The binder covered a mostly helical surface of UPF0178 protein HFA01_03040 from Bacillaceae. This surface ran from a hydrophobic patch bordered by acidic residues to a long helix rich in lysine, arginine and methionine. The starting design was a 75-residue minibinder with two helices.

Target sequence: MPNLNVHIYVDADSCPVQEEIIDVCAQYNLHPYFIATVNHYSREKAEAGWMFVDDGSQSVDMYILNQVGEGDVVITQDLSLAVLLTSKGVYVLTPRGKLVRENDADNIMNQKFIRQQTMKQRKKWKGPSAFTAQDREKFRSVFQKLLSEHEGF

Starting binder sequence: SNYSPEEQERINAQYRTAAYALLYIYDRTEDRLEEVDNATEAAGGDPELEAEIEAIIAILDALWAGIYELLRKGR

Predicted structure:
Amino acid sequence: MPNLNVHIYVDADSCPVQEEIIDVCAQYNLHPYFIATVNHYSREKAEAGWMFVDDGSQSVDMYILNQVGEGDVVITQDLSLAVLLTSKGVYVLTPRGKLVRENDADNIMNQKFIRQQTMKQRKKWKGPSAFTAQDREKFRSVFQKLLSEHEGF
Amino acid sequence: SNYSPEEQERINAQYRTAAYALLYIYDRTEDRLEEVDNATEAAGGDPELEAEIEAIIAILDALWAGIYELLRKGR
Repeated sequence: MPNLNVHIYVDADSCPVQEEIIDVCAQYNLHPYFIATVNHYSREKAEAGWMFVDDGSQSVDMYILNQVGEGDVVITQDLSLAVLLTSKGVYVLTPRGKLVRENDADNIMNQKFIRQQTMKQRKKWKGPSAFTAQDREKFRSVFQKLLSEHEGF
Repeated sequence: SNYSPEEQERINAQYRTAAYALLYIYDRTEDRLEEVDNATEAAGGDPELEAEIEAIIAILDALWAGIYELLRKGR
């Protein structure tokens, strides 16, 4: 069994792949750190080792930014946070299975420009497609590959 | 430039990091826009909320241009 000396942080407030994260981490004997605000607290989550931050004074994003080091893994839907983390040497994976790269900022900027033009015309911006079983399997596959390439010793 | 290649890359990386931090702020500004847009829709239109939407869009335009220039300098 590979031993990895890496920390896995999860922005848990809207993460659709929690079970997949747990399953893959278990294969590598890793405990993922699910980070949420206190308004999502439950005894079950606390006993599972979730970390809770104050809703009014700290956000999950700031907690993650302050905790991560080079080589750590973060799972988040927030692409702008992802690019910032990537620039600090952190591996960032989205729930749809995208391993974020620093130069993805160009695509983000283009999408934001288009969104601004849509809002100026008072047109509705069409959101992302529904999350599917294929998205879950892609996430699992990419996450497994990432961890297999992070062999600890 | 008067910098070594390694010093120039450190300077370029600082520009990129600043761009990424502003992009995060951009996202938070978009979150506010969404809140105001939803409130406007719930109210069935409201001139004060519509004016706030236009002001936020202008801020987003300025942020986008600033982020773009920082990314360009960081290449």

All structures and binding effects here were computed and would need confirming by experiment. Each mutant was made from the best design at that point, called the parent sequence, and all substitutions were in the binder.

## Mutant 1: Y24L

Benchmarked against the parent sequence, Y24L ranked lower for predicted binding. On helix 1, Y24 had hydrogen-bonded to target D61 and rested against D61, M62 and L81. Leucine contacted target S80, L81 and L84 instead, probably lacking both the reach and the hydroxyl to replace tyrosine.

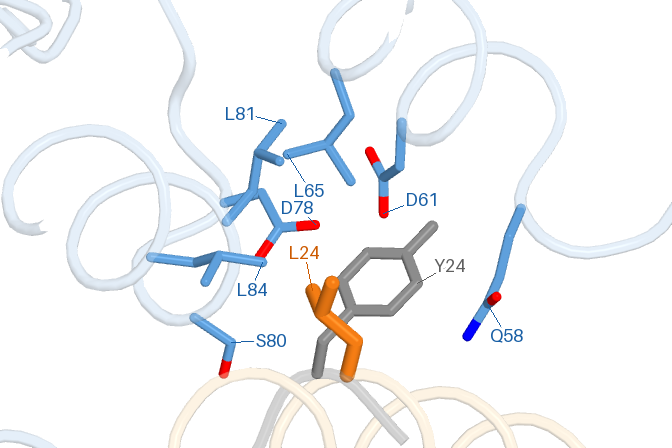
Y24L near target D61, S80, L81 and L84, with the old side chain gray, the new one orange and target residues blue. Throughout, dashed lines are the polar contacts of just the one model drawn; the description keeps to bonds found in a majority of the models.

## Mutant 2: L71S

Relative to the parent sequence, L71S weakened the modelled association. L71, late in helix 2, had grazed target A105, D106 and M109, while serine only brushed M109. Binder W64 also lost its hydrogen bond to the M109 backbone. A small polar residue may have covered this methionine less well.

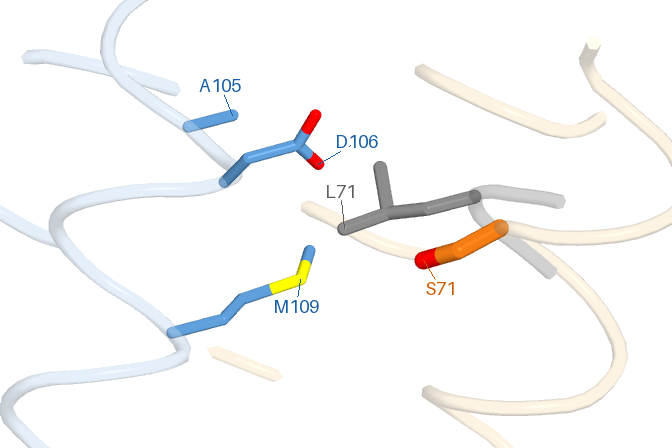
L71S beside target A105, D106 and M109.

## Mutant 3: L60A

As a result of L60A, predicted affinity was gained. On helix 2, a backbone hydrogen bond to target Q116 gave way to a glancing contact, while binder T17 and L23 picked up target S87 and M109, respectively. The contacts offered no clear explanation, though alanine may have eased crowding near Q116. L60A was carried forward.

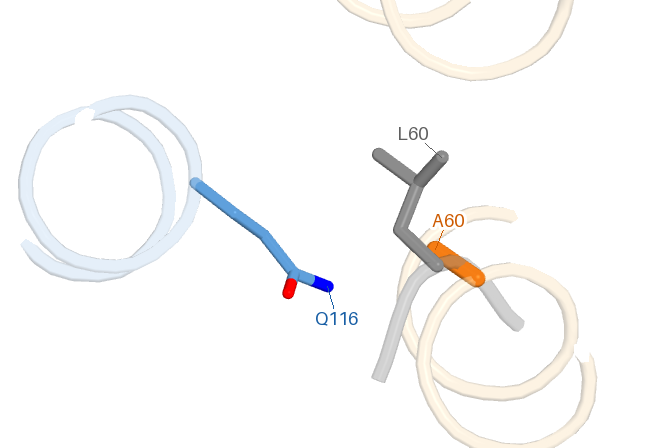
L60A beside target Q116.

## Mutant 4: D37L+L71M

D37L+L71M appeared beneficial to predicted binding. In the parent sequence, D37 on helix 1 formed salt bridges with target R122 and K124. Leucine instead lay against M119 and R122, whose long side chains offer nonpolar surface. Binder M71 kept leucine's contact with target M109. Neither substitution was tested alone, so the credit could not be divided, and both were carried forward.

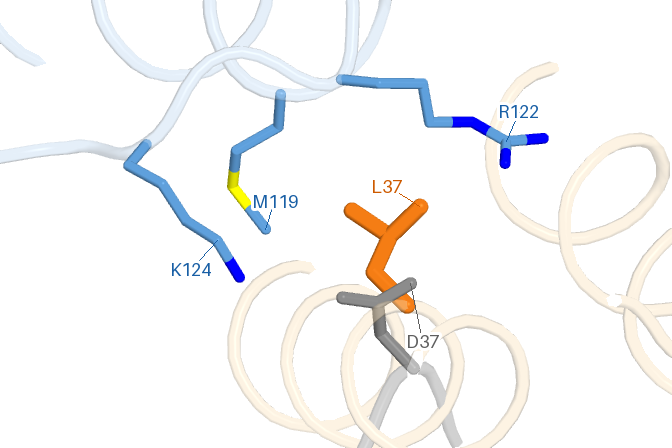
D37L with target M119, R122 and K124.

## Mutant 5: R16H

Against the parent sequence, R16H ranked lower for computed binding. R16 on helix 1 had formed a salt bridge with target E102, whereas histidine found no lasting partner. Being shorter and mostly neutral, it was probably a poor match for the glutamate.

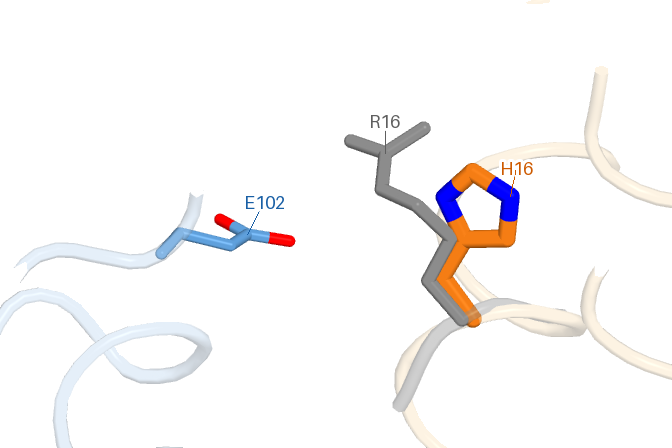
R16H near target E102.

## Mutant 6: D27L+W64T

D27L+W64T greatly weakened the predicted association relative to the parent sequence. D27 on helix 1 had hydrogen-bonded to target S80 and paired with K112, despite the nearby negative charge of target D78. W64 on helix 2 had covered target M109, K112 and F113. The mutant could not be placed reliably on the target, leaving its contacts unknown and each substitution's share unresolved.

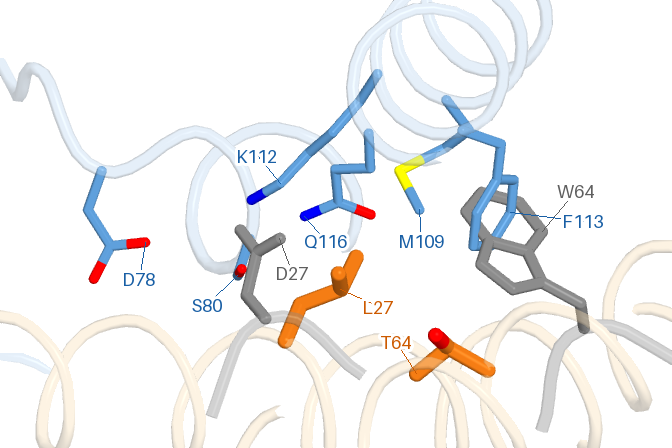
D27L+W64T with target D78, S80, M109, K112 and F113.

## Mutant 7: W64A

With W64A alone, much predicted affinity was lost. Alanine kept none of the tryptophan's contacts with target M109, K112 and F113. The binder shifted, and its Y20 lost a hydrogen bond to target E102. This suggested that the broad indole ring helped seat the whole binder.

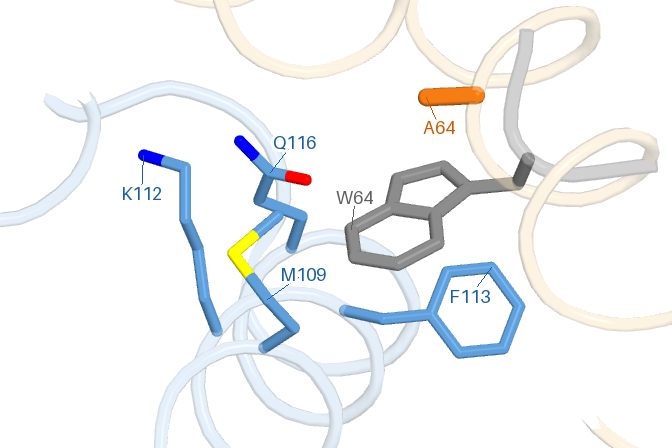
W64A facing target M109, K112, F113 and Q116.

## Mutant 8: E30L

E30L appeared favorable for modelled binding. E30 on helix 1 had touched target R115 and M119, forming a salt bridge with the arginine. Leucine nestled among target K112, R115, Q116 and M119, while binder D27 and D31 took up salt bridges with R115. With those acidic neighbors available, the glutamate may have been a surplus charge that was costly to bury. E30L joined the parent sequence.

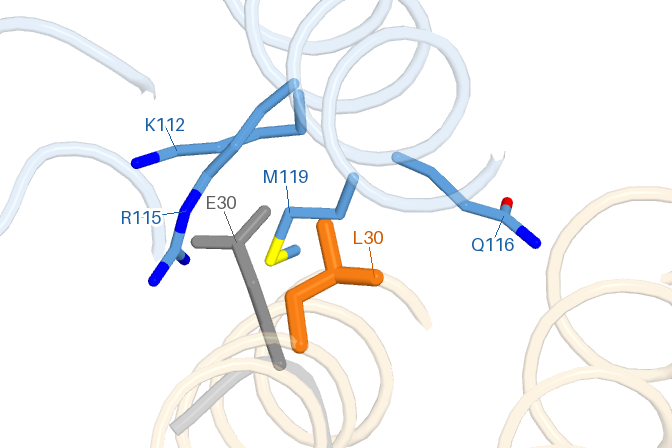
E30L among target K112, R115, Q116 and M119.

## Mutant 9: R16L

Benchmarked against the parent sequence, R16L ranked far lower for predicted binding. The salt bridge to target E102 vanished, and leucine only skimmed target L65, L84, S87 and K88. The binder moved, with its Y20 hydrogen-bonding to target D61 instead of E102. Together with R16H, this implied that the charge pair helped position helix 1.

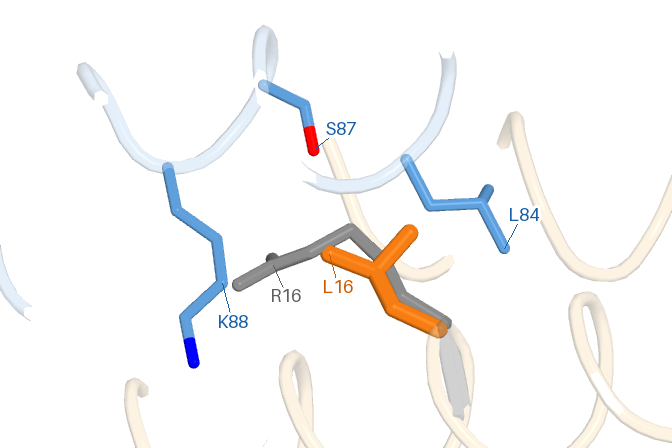
R16L near target L84, S87 and K88, with the old binder laid onto the new pose.

## Mutant 10: A60F

Relative to the parent sequence, A60F weakened the computed association. Phenylalanine pressed against target Q116, which alanine had scarcely reached, but binder D61 lost its hydrogen bond to Q116 and its salt bridge to target K120. Alanine had now outranked both leucine and phenylalanine, suggesting limited room here.

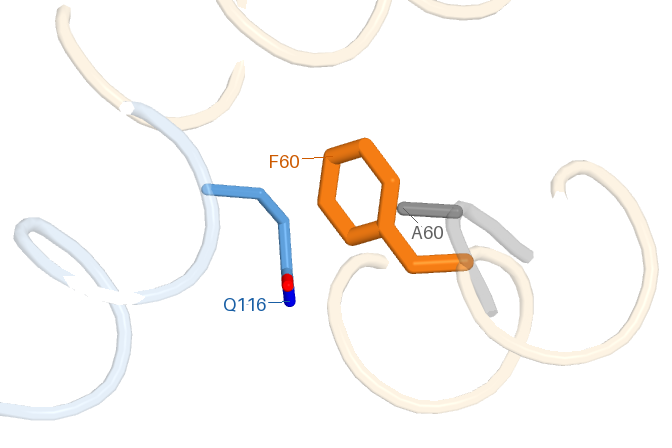
A60F beside target Q116.

## Mutant 11: I57V

With I57V, predicted affinity was essentially neither gained nor lost. Both side chains leaned on target K120 from helix 2, so isoleucine's extra carbon seemed dispensable. The parent sequence was retained.

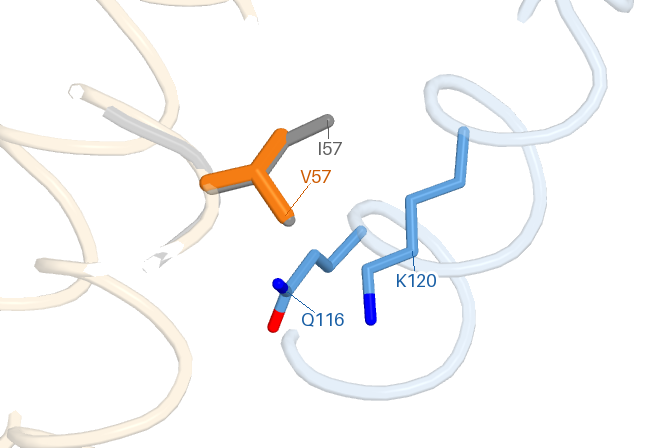
I57V near target Q116 and K120.

## Mutant 12: Y20F+Y26Q

Y20F+Y26Q appeared strongly detrimental to predicted binding. On helix 1, F20 still covered target V83, L84, S87, E102 and A105, but had no hydroxyl to bond with E102. Binder Q26 preserved the hydrogen bond to target Q116 while giving up the ring's contact with K112. Binder L30 also lost contact with K112 and R115. Either substitution, or both, could have caused the drop.

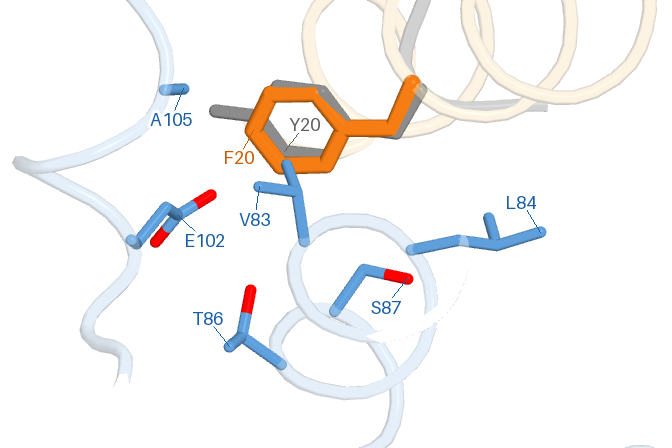
Y20F against target V83, L84, S87, E102 and A105.

## Mutant 13: L37I+R75Q

L37I+R75Q ranked about level with the parent sequence for modelled binding and was not adopted. Isoleucine maintained the contacts with target M119 and R122. At the binder's C-terminus, glutamine lost arginine's salt bridge to target D106, a pairing that perhaps contributed little from a flexible chain end.

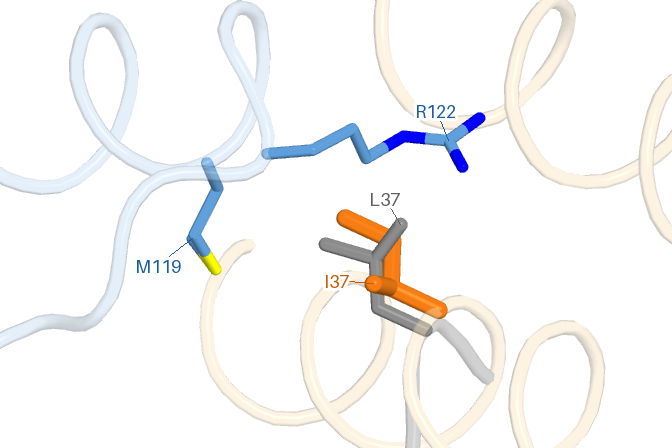
L37I beside target M119 and R122.

## Mutant 14: L33I+E50D

Relative to the parent sequence, L33I+E50D left the predicted association about the same. Residue 33 on helix 1 still met target M119, and residue 50 on helix 2 still paired with target R122. Both substitutions preserved the local chemistry, and neither was kept.

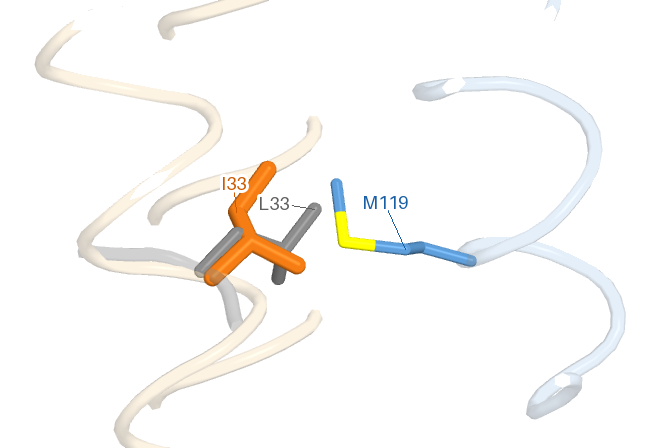
L33I beside target M119.

## Mutant 15: I57E

I57E brought no clear gain or loss of computed affinity and was set aside. Isoleucine had rested on target K120, whereas glutamate only grazed Q116 and K120 and formed no salt bridge. As with valine, the result suggested a tolerant position.

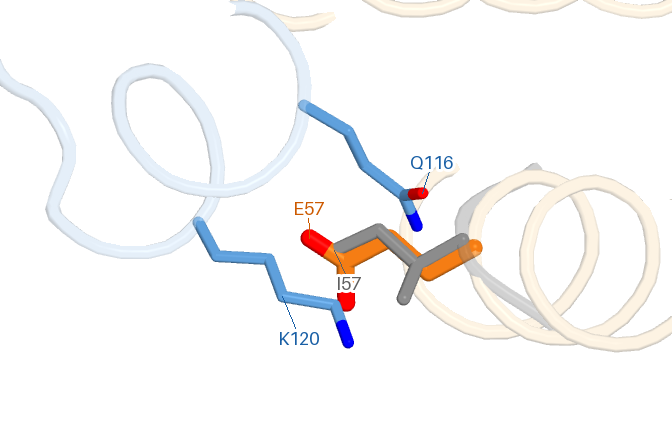
I57E near target Q116 and K120.

## Mutant 16: L30S

L30S appeared inconsequential for predicted binding, and leucine stayed. Serine replaced the packing against target K112, R115, Q116 and M119 with a hydrogen bond to Q116. Binder T29 also bonded to Q116, while Y26 and D61 let go of it. The earlier benefit of E30L may therefore have owed more to removing glutamate than to adding hydrophobic bulk.

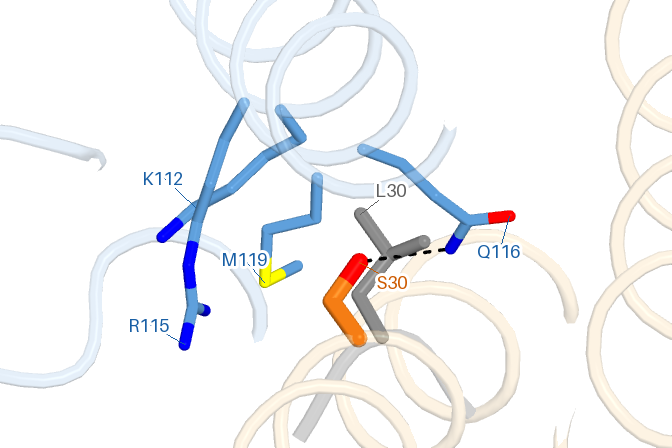
L30S among target K112, R115, Q116 and M119.

## The best design and the target's preferences

The best design was E30L+D37L+L60A+L71M, reached in mutant 8. It ranked far above the start for predicted binding, with a confidently modelled interface.

Final binder sequence: SNYSPEEQERINAQYRTAAYALLYIYDRTLDRLEEVLNATEAAGGDPELEAEIEAIIAIADALWAGIYELMRKGR

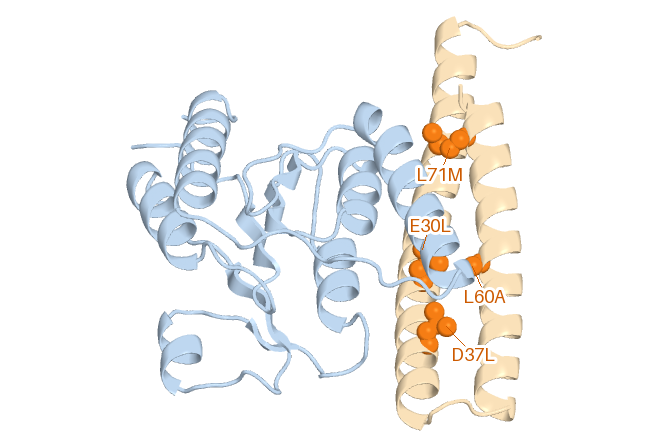
The final complex, with the target pale blue, the binder pale orange and side chains that differ from the start as orange spheres.

The predictions favored a binder anchored by R16 paired with target E102, W64 spread over target M109 and F113, and Y24 reaching target D61. They also supported keeping binder Y20 and Y26, though these were tested only together. Binder D27 linked target S80, K112 and R115, but its contribution was never isolated.

Along the target's basic helix, the models preferred an uncharged residue at binder position 30, a small one at 60 and, on partly joint evidence, hydrophobic ones at 37 and 71. Positions 33, 50, 57 and 75 tolerated the substitutions tried. The predictions argued against replacing R16, shrinking Y24 or W64, adding bulk at 60 or placing serine at 71. They also cautioned against matching every basic target residue with an acid, since both mutants that removed one, at 30 or 37, ranked higher.